Designing an antibody against a Sphingomonas STAS/SEC14 domain-containing protein

A methionine on a helix, with alanines nearby and charged residues beyond them, marks the binding site on this target, a STAS/SEC14 domain-containing protein from Sphingomonas. The binder is an antibody Fv. All structures here are computer models, and the effects on binding are predicted from them, not measured.

Target: MKAEYSFDPDTAHGLMRVRMAGFFEPGDVARFAADLMEQLAQLGRPPNEHLTLVDIRAMDIQSQQAVERFEQVLANSPMRSRRLAFVVGRSLSRMQIKRAASSRDAGYFQAPERAEAWLLGKDDAAAA

Starting design: VH: EVQLVQSGGGLVQPGRSLRLSCTASGFTFRDYYMSWVRQAPGKGLEWVGFISIKPYSYTTEYAASVKGRFTISRDDSKSIAYLQMNSLKTEDTAVYYCTRRKLDSSYWGQGTLVTVSS VL: DVVMTQSPLSLPVTPGEPASISCRSSQSLDDPNPFILYDWYLQKPGQSPQLLIYLVSDRASGVPDRFSGSGSGTDFTLKISRVEAEDVGVYYCMQVDIQGPATFGPGTKVDIK

Structure prediction before any mutation:
């Protein structure tokens, strides 16, 4: 319903954990993108030297306009992570995130423990 | 309280150099890009350039009008941004502002007058 | 490179009356890039510029609700529903990459007639 998101940085591992929920208007995507940039700056790792886990299990179906904006965040962000993992549910929103992240070689998982293990190099099998 | 306090302006002759300083407080300076904007007397605002942060290798960009003559730098340990202005021209005469931008907020220094005149 | 224009360049007003300022950007609002911002600034006499409106229509903290922004395509508008004496100054529209370059419009001087 209402857009919500949170960040849980793990500075020791250079890992940013993101949780997203609800329905994002275009302005919500802009706010998220700005906040993400600030959070990743605080990790203090160069581009391609950090890891990102995004839990979208609580996201609603998004509009076409929001998906396009998320696509730009994922394709054009100067802060691209070395590895990117999504924790997805069984909802149609899984298809939307795969479309938005089509420019990225991301991992897709149903459990956050598996996503994190893959990001940290403890389990190299992608759930795809 | 966020503050940006500027110093270093003055009157200089064409072809000379000048360095402006911008001292920041009230926020974690090292995490933010810093920008410079100028305003010629009686004229509008003109973006000058920015400097990024340490994780991004302190990259800089400049407006075409100053590129090759101006250099932006920063000292994160002192929370100071610098604008080094070389080969000054009369058209560089302006009030210079340092700024920090977020999505929903913007902070500006008080402005420093630079006058380039024979 | 982005080109910004404003109309009018000078706007005499009577306190209590509405005012409207237009801006045109060569870069469309329909661009899906979320890092590109479209803002309005006010520079009061003798002061540094201050942010009024961001994301086309959102008021910055502390900005009274008599200020509103709107826009579509290449056109942006700032409206003041009832001008007050403290609203005098120069209004700039601006397009900015949130991490980088900015382009200001030429400014609109609002003054009491």
């Amino acid at each position: 319903m209402k857009a919500e998101y949170s960040f849980d940085p793990d500075t020791a591992h250079g890992l940013m954990r993101v949780r997203m929920a609800g329905f994002f208007e275009p302005g919500d995507v802009a706010r998220f993108a700005a906040d993400l940039m600030e959070q990743l700056a605080q990790l203090g790792r160069p581009p391609n030297e950090h890891l990102t886990l995004v839990d979208i299990r609580a996201m609603d179906i998004q509009s076409q306009q929001a998906v396009e904006r998320f696509e730009q965040v994922l394709a054009n962000s100067p802060m691209r992570s070395r590895r990117l993992a999504f924790v997805v549910g069984r909802s149609l929103s899984r298809m939307q995130i795969k479309r938005a992240a089509s420019s990225r070689d991301a991992g897709y998982f149903q459990a956050p423990e598996r996503a994190e293990a893959w990001l940290l190099g403890k389990d190299d099998a992608a759930a795809a | 309280e966020v503050q940006l306090v500027q110093s270093g302006g003055g009157l200089v002759q064409p072809g000379r150099s000048l360095r402006l300083s911008c001292t920041a407080s009230g926020f974690t300076f090292r995490d933010y890009y810093m920008s410079w904007v100028r305003q010629a007397p009686g004229k509008g605002l003109e973006w000058v350039g920015f400097i990024s942060i340490k994780p991004y290798s302190y990259t800089t960009e400049y407006a075409a009008s100053v590129k090759g003559r101006f250099t932006i730098s920063r000292d994160d340990s002192k929370s100071i941004a610098y604008l080094q202005m070389n080969s000054l021209k009369t058209e560089d005469t302006a009030v210079y502002y340092c700024t920090r931008r977020k999505l929903d907020s913007s902070y500006w220094g008080q402005g420093t007058l630079v006058t380039v005149s024979s | 490179d982005v080109v910004m224009t404003q109309s009018p360049l000078s706007l005499p007003v009577t306190p209590g009356e509405p005012a409207s300022i237009s801006c045109r950007s060569s870069q469309s609002l329909d661009d899906p890039n979320p890092f590109i911002l479209y803002d309005w600034y006010l520079q009061k006499p003798g002061q540094s510029p201050q942010l009024l409106i961001y994301l086309v229509s959102d008021r910055a903290s502390g900005v009274p609700d008599r200020f509103s922004g709107s826009g579509s395509g290449t056109d942006f508008t700032l409206k003041i529903s009832r001008v007050e004496a403290e609203d005098v100054g120069v209004y700039y529209c601006m397009q900015v990459d949130i991490q980088g370059p900015a382009t200001f419009g030429p400014g609109t001087k609002v003054d009491i007639k």

Numbering runs sequentially along each chain and follows no antibody scheme. Each candidate is made from the running best, initially the starting design.

1. Is the interaction with the target likely to be reinforced by heavy-chain Y56I? Prediction: No, likely left about as it is. In CDR-H2, Tyr56 rests against target Pro47 and Met79, while isoleucine reaches only Met79. Elsewhere, heavy-chain Tyr32 gains packing and a hydrogen bond with target Glu38, and light-chain Gln99 loses touch with target Met37. These shifts may cancel out. Tyr56 stays.

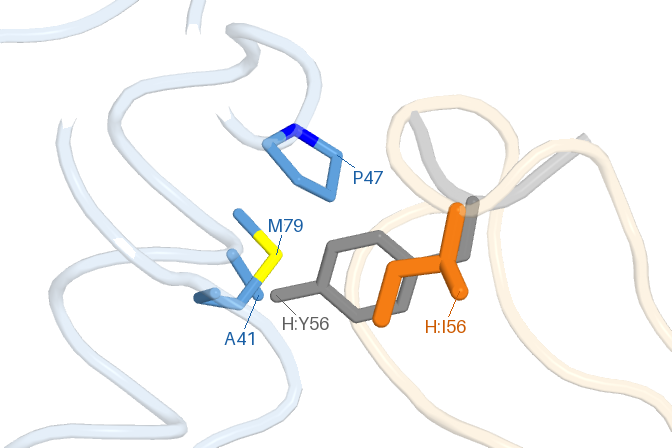
Heavy-chain Y56I, with the old side chain gray, the new one orange, and target Ala41, Pro47 and Met79 blue. Throughout, dashed lines are the polar contacts of just the one model drawn; only those that persist from model to model count as bonds in the text.

2. Can the light-chain D31R candidate out-bind the running best? Prediction: No, it is expected to fall far short. Asp31 in CDR-L1 makes a backbone hydrogen bond with target Arg69, and with arginine the model finds no reliable binding arrangement. Replacing a negative charge with a bulky positive one near Arg69 plausibly causes repulsion. Asp31 stays.

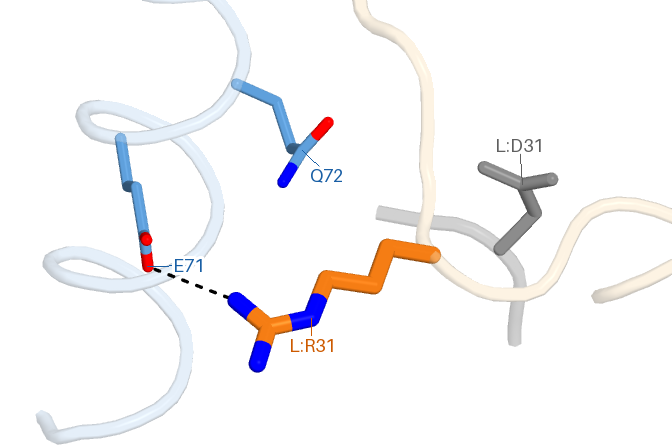
Light-chain D31R with target Glu71 and Gln72.

3. What's the likely effect of heavy-chain Y56E? Prediction: Likely a large loss in binding. The complex can no longer be modelled with confidence. Tyrosine's partners, target Pro47 and Met79, are nonpolar. Since isoleucine is tolerated, the trouble is probably the charge placed against them more than the missing ring. The edit is dropped.

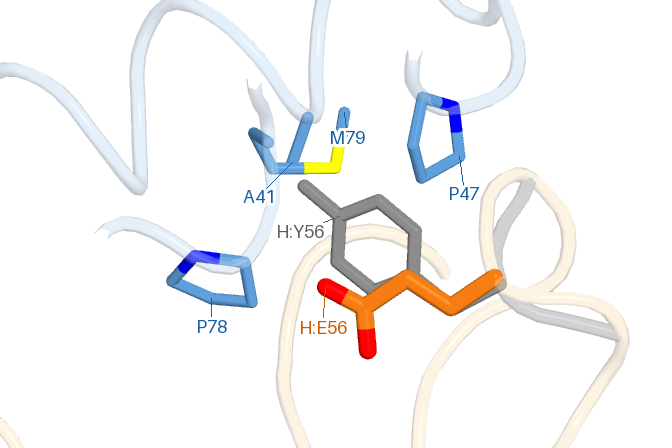
Heavy-chain Y56E with target Ala41, Pro47, Pro78 and Met79.

4. Is heavy-chain L103D predicted to strengthen or weaken binding to the target? Prediction: It is expected to weaken it greatly. Leu103 in CDR-H3 lies against target Arg31 and Ala34. Aspartate could in principle pair with that arginine, yet no dependable complex emerges. The position seems to need nonpolar bulk against the alanine and the arginine's hydrocarbon stem. Leu103 stays.

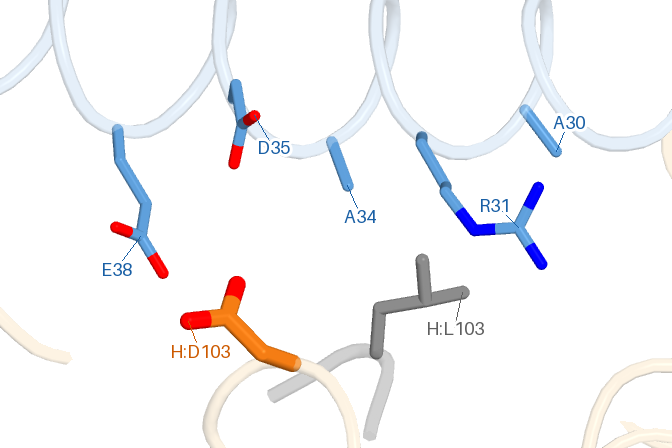
Heavy-chain L103D, laid onto the running best's pose, with target Arg31, Ala34, Asp35 and Glu38.

5. Is the interaction likely to be reinforced by light-chain Q99L? Prediction: Yes, likely reinforced. Gln99 in CDR-L3 touches target Met37 and Pro78. Leucine touches only Met37, and light-chain Pro34 also loses its contact with target Ala30. The gain may therefore come from better-matched chemistry, since leucine suits a greasy methionine better than a polar amide does. This candidate becomes the running best.

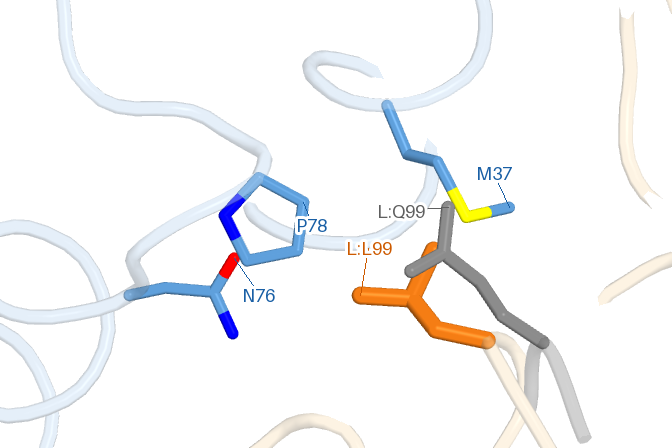
Light-chain Q99L with target Met37, Asn76 and Pro78.

6. Can the light-chain D58E candidate out-bind the running best? Prediction: No, the two roughly tie in modelled binding. Asp58 in CDR-L2 forms a salt bridge with target Arg31, and so does the longer glutamate, suggesting that either length serves. Heavy-chain Asp31 picks up a contact with target Ala41, to no clear benefit. Asp58 stays.

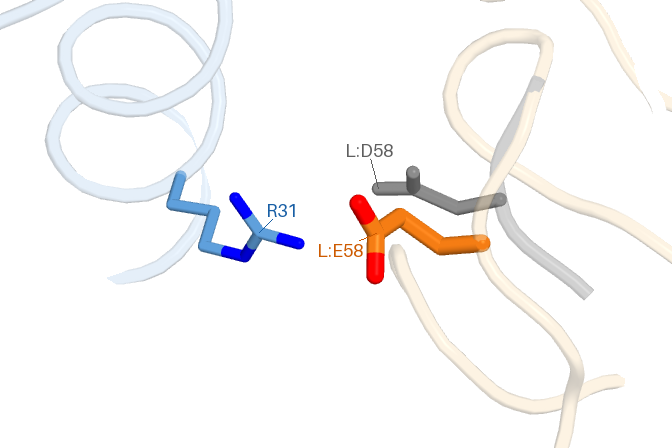
Light-chain D58E with target Arg31.

7. What's the likely effect of light-chain P34Y? Prediction: Likely a steep loss in binding. In the running best, Pro34 of CDR-L1 nestles among target Val29, Ala33, Gln72 and Val73, where two helices meet. With tyrosine, the antibody's placement becomes uncertain. The large ring may not fit, and the loop may also miss proline's rigidity. Pro34 stays.

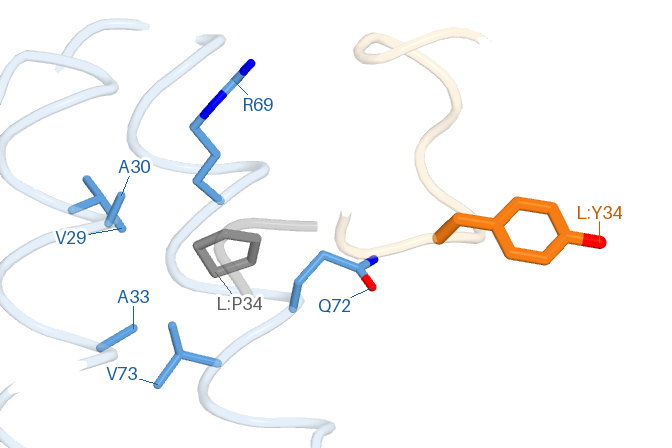
Light-chain P34Y, laid onto the running best's pose, with target Val29, Ala33, Gln72 and Val73.

8. Is heavy-chain L103G predicted to strengthen or weaken binding? Prediction: It is expected to weaken it sharply. Glycine has no side chain to replace leucine against target Arg31 and Ala34, and the model settles on no convincing complex. Taken with L103D, this suggests that leucine's packing matters, since the loss occurs even without an added charge. The edit is dropped.

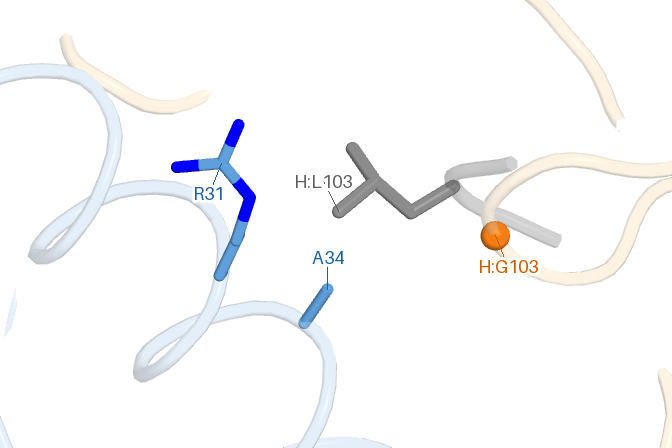
Heavy-chain L103G, laid onto the running best's pose, with target Arg31 and Ala34.

9. Is the interaction likely to be reinforced by light-chain P34N? Prediction: No, likely badly undermined. Asparagine is much smaller than tyrosine but also yields no trustworthy structure, so bulk cannot be the whole story. Its amide probably suits target Val29, Ala33 and Val73 poorly, and it leaves the backbone freer. The running best is unchanged.

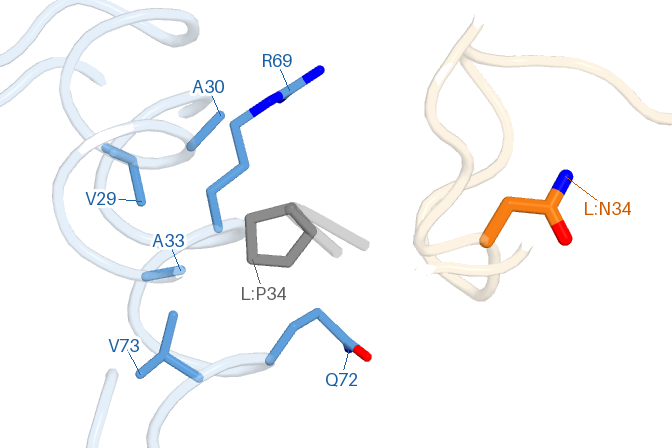
Light-chain P34N, laid onto the running best's pose, with target Val29, Ala33, Gln72 and Val73.

10. Can the light-chain L99A candidate out-bind the running best? Prediction: No, its computed binding falls far short. Leu99 leans on target Met37, and with alanine the binding mode is unresolved. Glutamine and leucine can both reach that methionine, whereas a lone methyl group is probably too short. Leu99 stays.

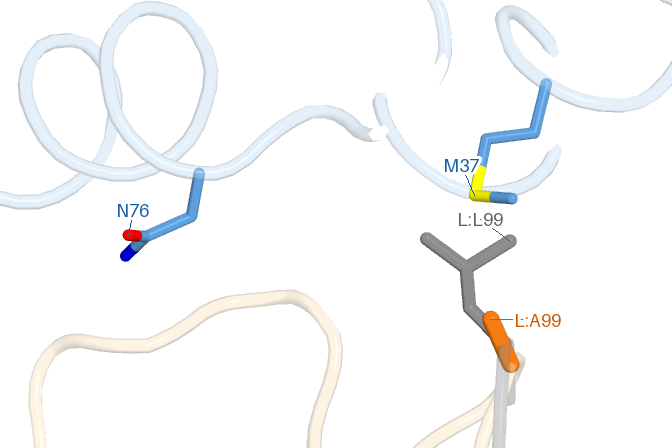
Light-chain L99A with target Met37 and Asn76.

11. What's the likely effect of light-chain P32D? Prediction: Likely a major loss in binding. Pro32 in CDR-L1 sits against target Glu68 and Gln72, and the aspartate candidate cannot be placed reliably. Repulsion from Glu68 is one possible cause, and a loosened loop is another. Pro32 stays.

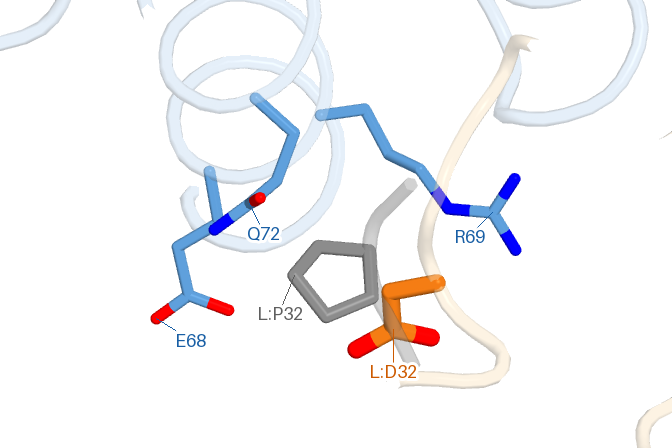
Light-chain P32D with target Glu68, Arg69 and Gln72.

12. Is light-chain P32L predicted to strengthen or weaken binding? Prediction: It is expected to weaken it severely. Leucine brings no charge to repel target Glu68, yet it too gives no credible complex. The two edits at this position suggest that proline's compact ring or its restraint on the backbone is what counts. The edit is dropped.

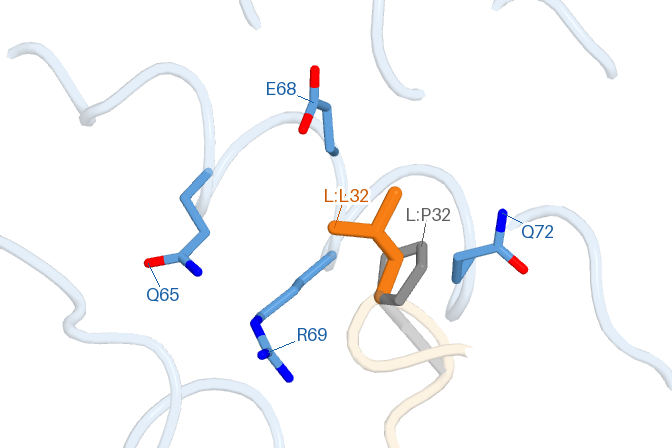
Light-chain P32L with target Gln65, Glu68, Arg69 and Gln72.

13. Is the interaction likely to be reinforced by heavy-chain D31Y? Prediction: Yes, likely reinforced. At this CDR-H1 position, aspartate and tyrosine both touch target Gln42, so the contacts alone do not explain the gain. The aromatic ring may offer the glutamine a broader surface, and it is generally easier to remove from water than a charged group. This candidate, which retains light-chain Q99L, becomes the running best.

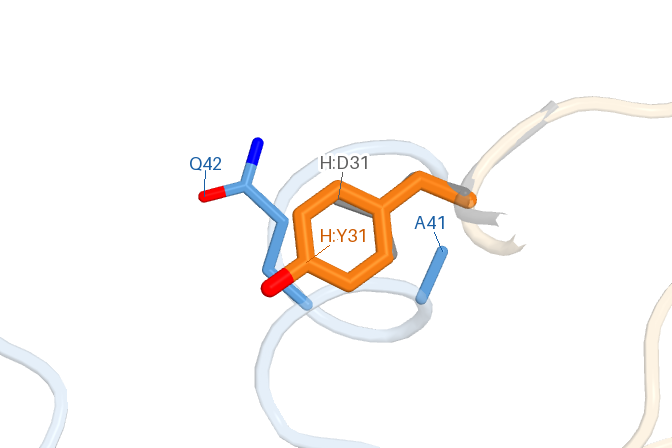
Heavy-chain D31Y with target Ala41 and Gln42.

14. Can the light-chain P34E candidate out-bind the running best? Prediction: No, it is expected to trail by a wide margin. No well-defined complex results. Glutamate would put a charge where proline meets target Val29, Ala33, Gln72 and Val73, a mostly nonpolar patch. With aromatic, polar and acidic replacements all faring poorly, proline's shape and stiffness are the likeliest common explanation. Pro34 stays.

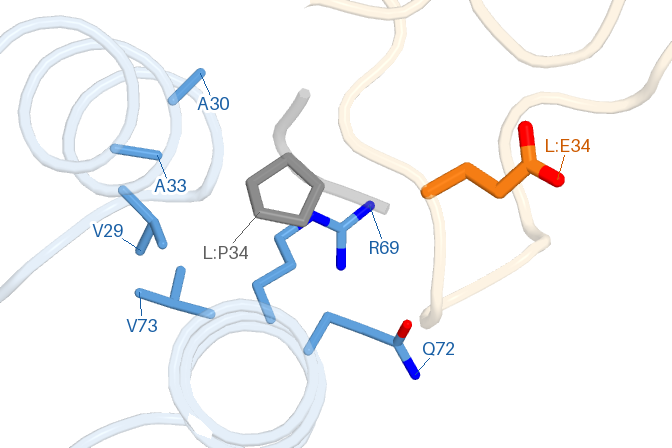
Light-chain P34E, laid onto the running best's pose, with target Val29, Ala33, Gln72 and Val73.

The best design overall is candidate 13, light-chain Q99L + heavy-chain D31Y. It is predicted to bind far better than the starting design, and its interface is modelled with confidence.

Final design: VH: EVQLVQSGGGLVQPGRSLRLSCTASGFTFRYYYMSWVRQAPGKGLEWVGFISIKPYSYTTEYAASVKGRFTISRDDSKSIAYLQMNSLKTEDTAVYYCTRRKLDSSYWGQGTLVTVSS VL: DVVMTQSPLSLPVTPGEPASISCRSSQSLDDPNPFILYDWYLQKPGQSPQLLIYLVSDRASGVPDRFSGSGSGTDFTLKISRVEAEDVGVYYCMQVDILGPATFGPGTKVDIK

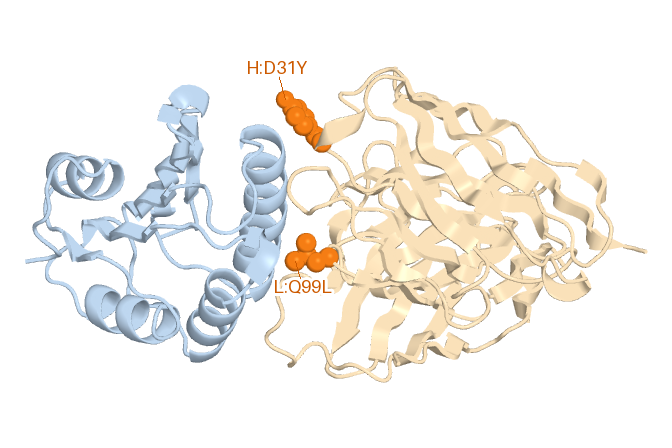
The whole final complex, with the target pale blue, the binder pale orange, and the side chains from light-chain Q99L + heavy-chain D31Y as orange spheres.

Against this target, the predictions favor nonpolar side chains of adequate reach along the methionine's helix: light-chain Leu99 joining Ile98 on target Met37, and heavy-chain Leu103 on target Arg31 and Ala34. They favor tyrosine over aspartate at heavy-chain 31, facing target Gln42, and accept tyrosine or isoleucine at heavy-chain 56. In the light chain, they favor keeping Pro32 and Pro34 against the helices and Asp31 by target Arg69, while either acid at 58 pairs with target Arg31. In the final model, heavy-chain Tyr32 and Lys102 also bond with target Glu38, and light-chain Phe35 covers target Ala33, Val73, Asn76 and Met79, though no edit tests them.

The predictions disfavor replacing either CDR-L1 proline, shrinking heavy-chain Leu103 or light-chain Leu99, placing an acid at heavy-chain 56 or 103, and putting arginine at light-chain 31.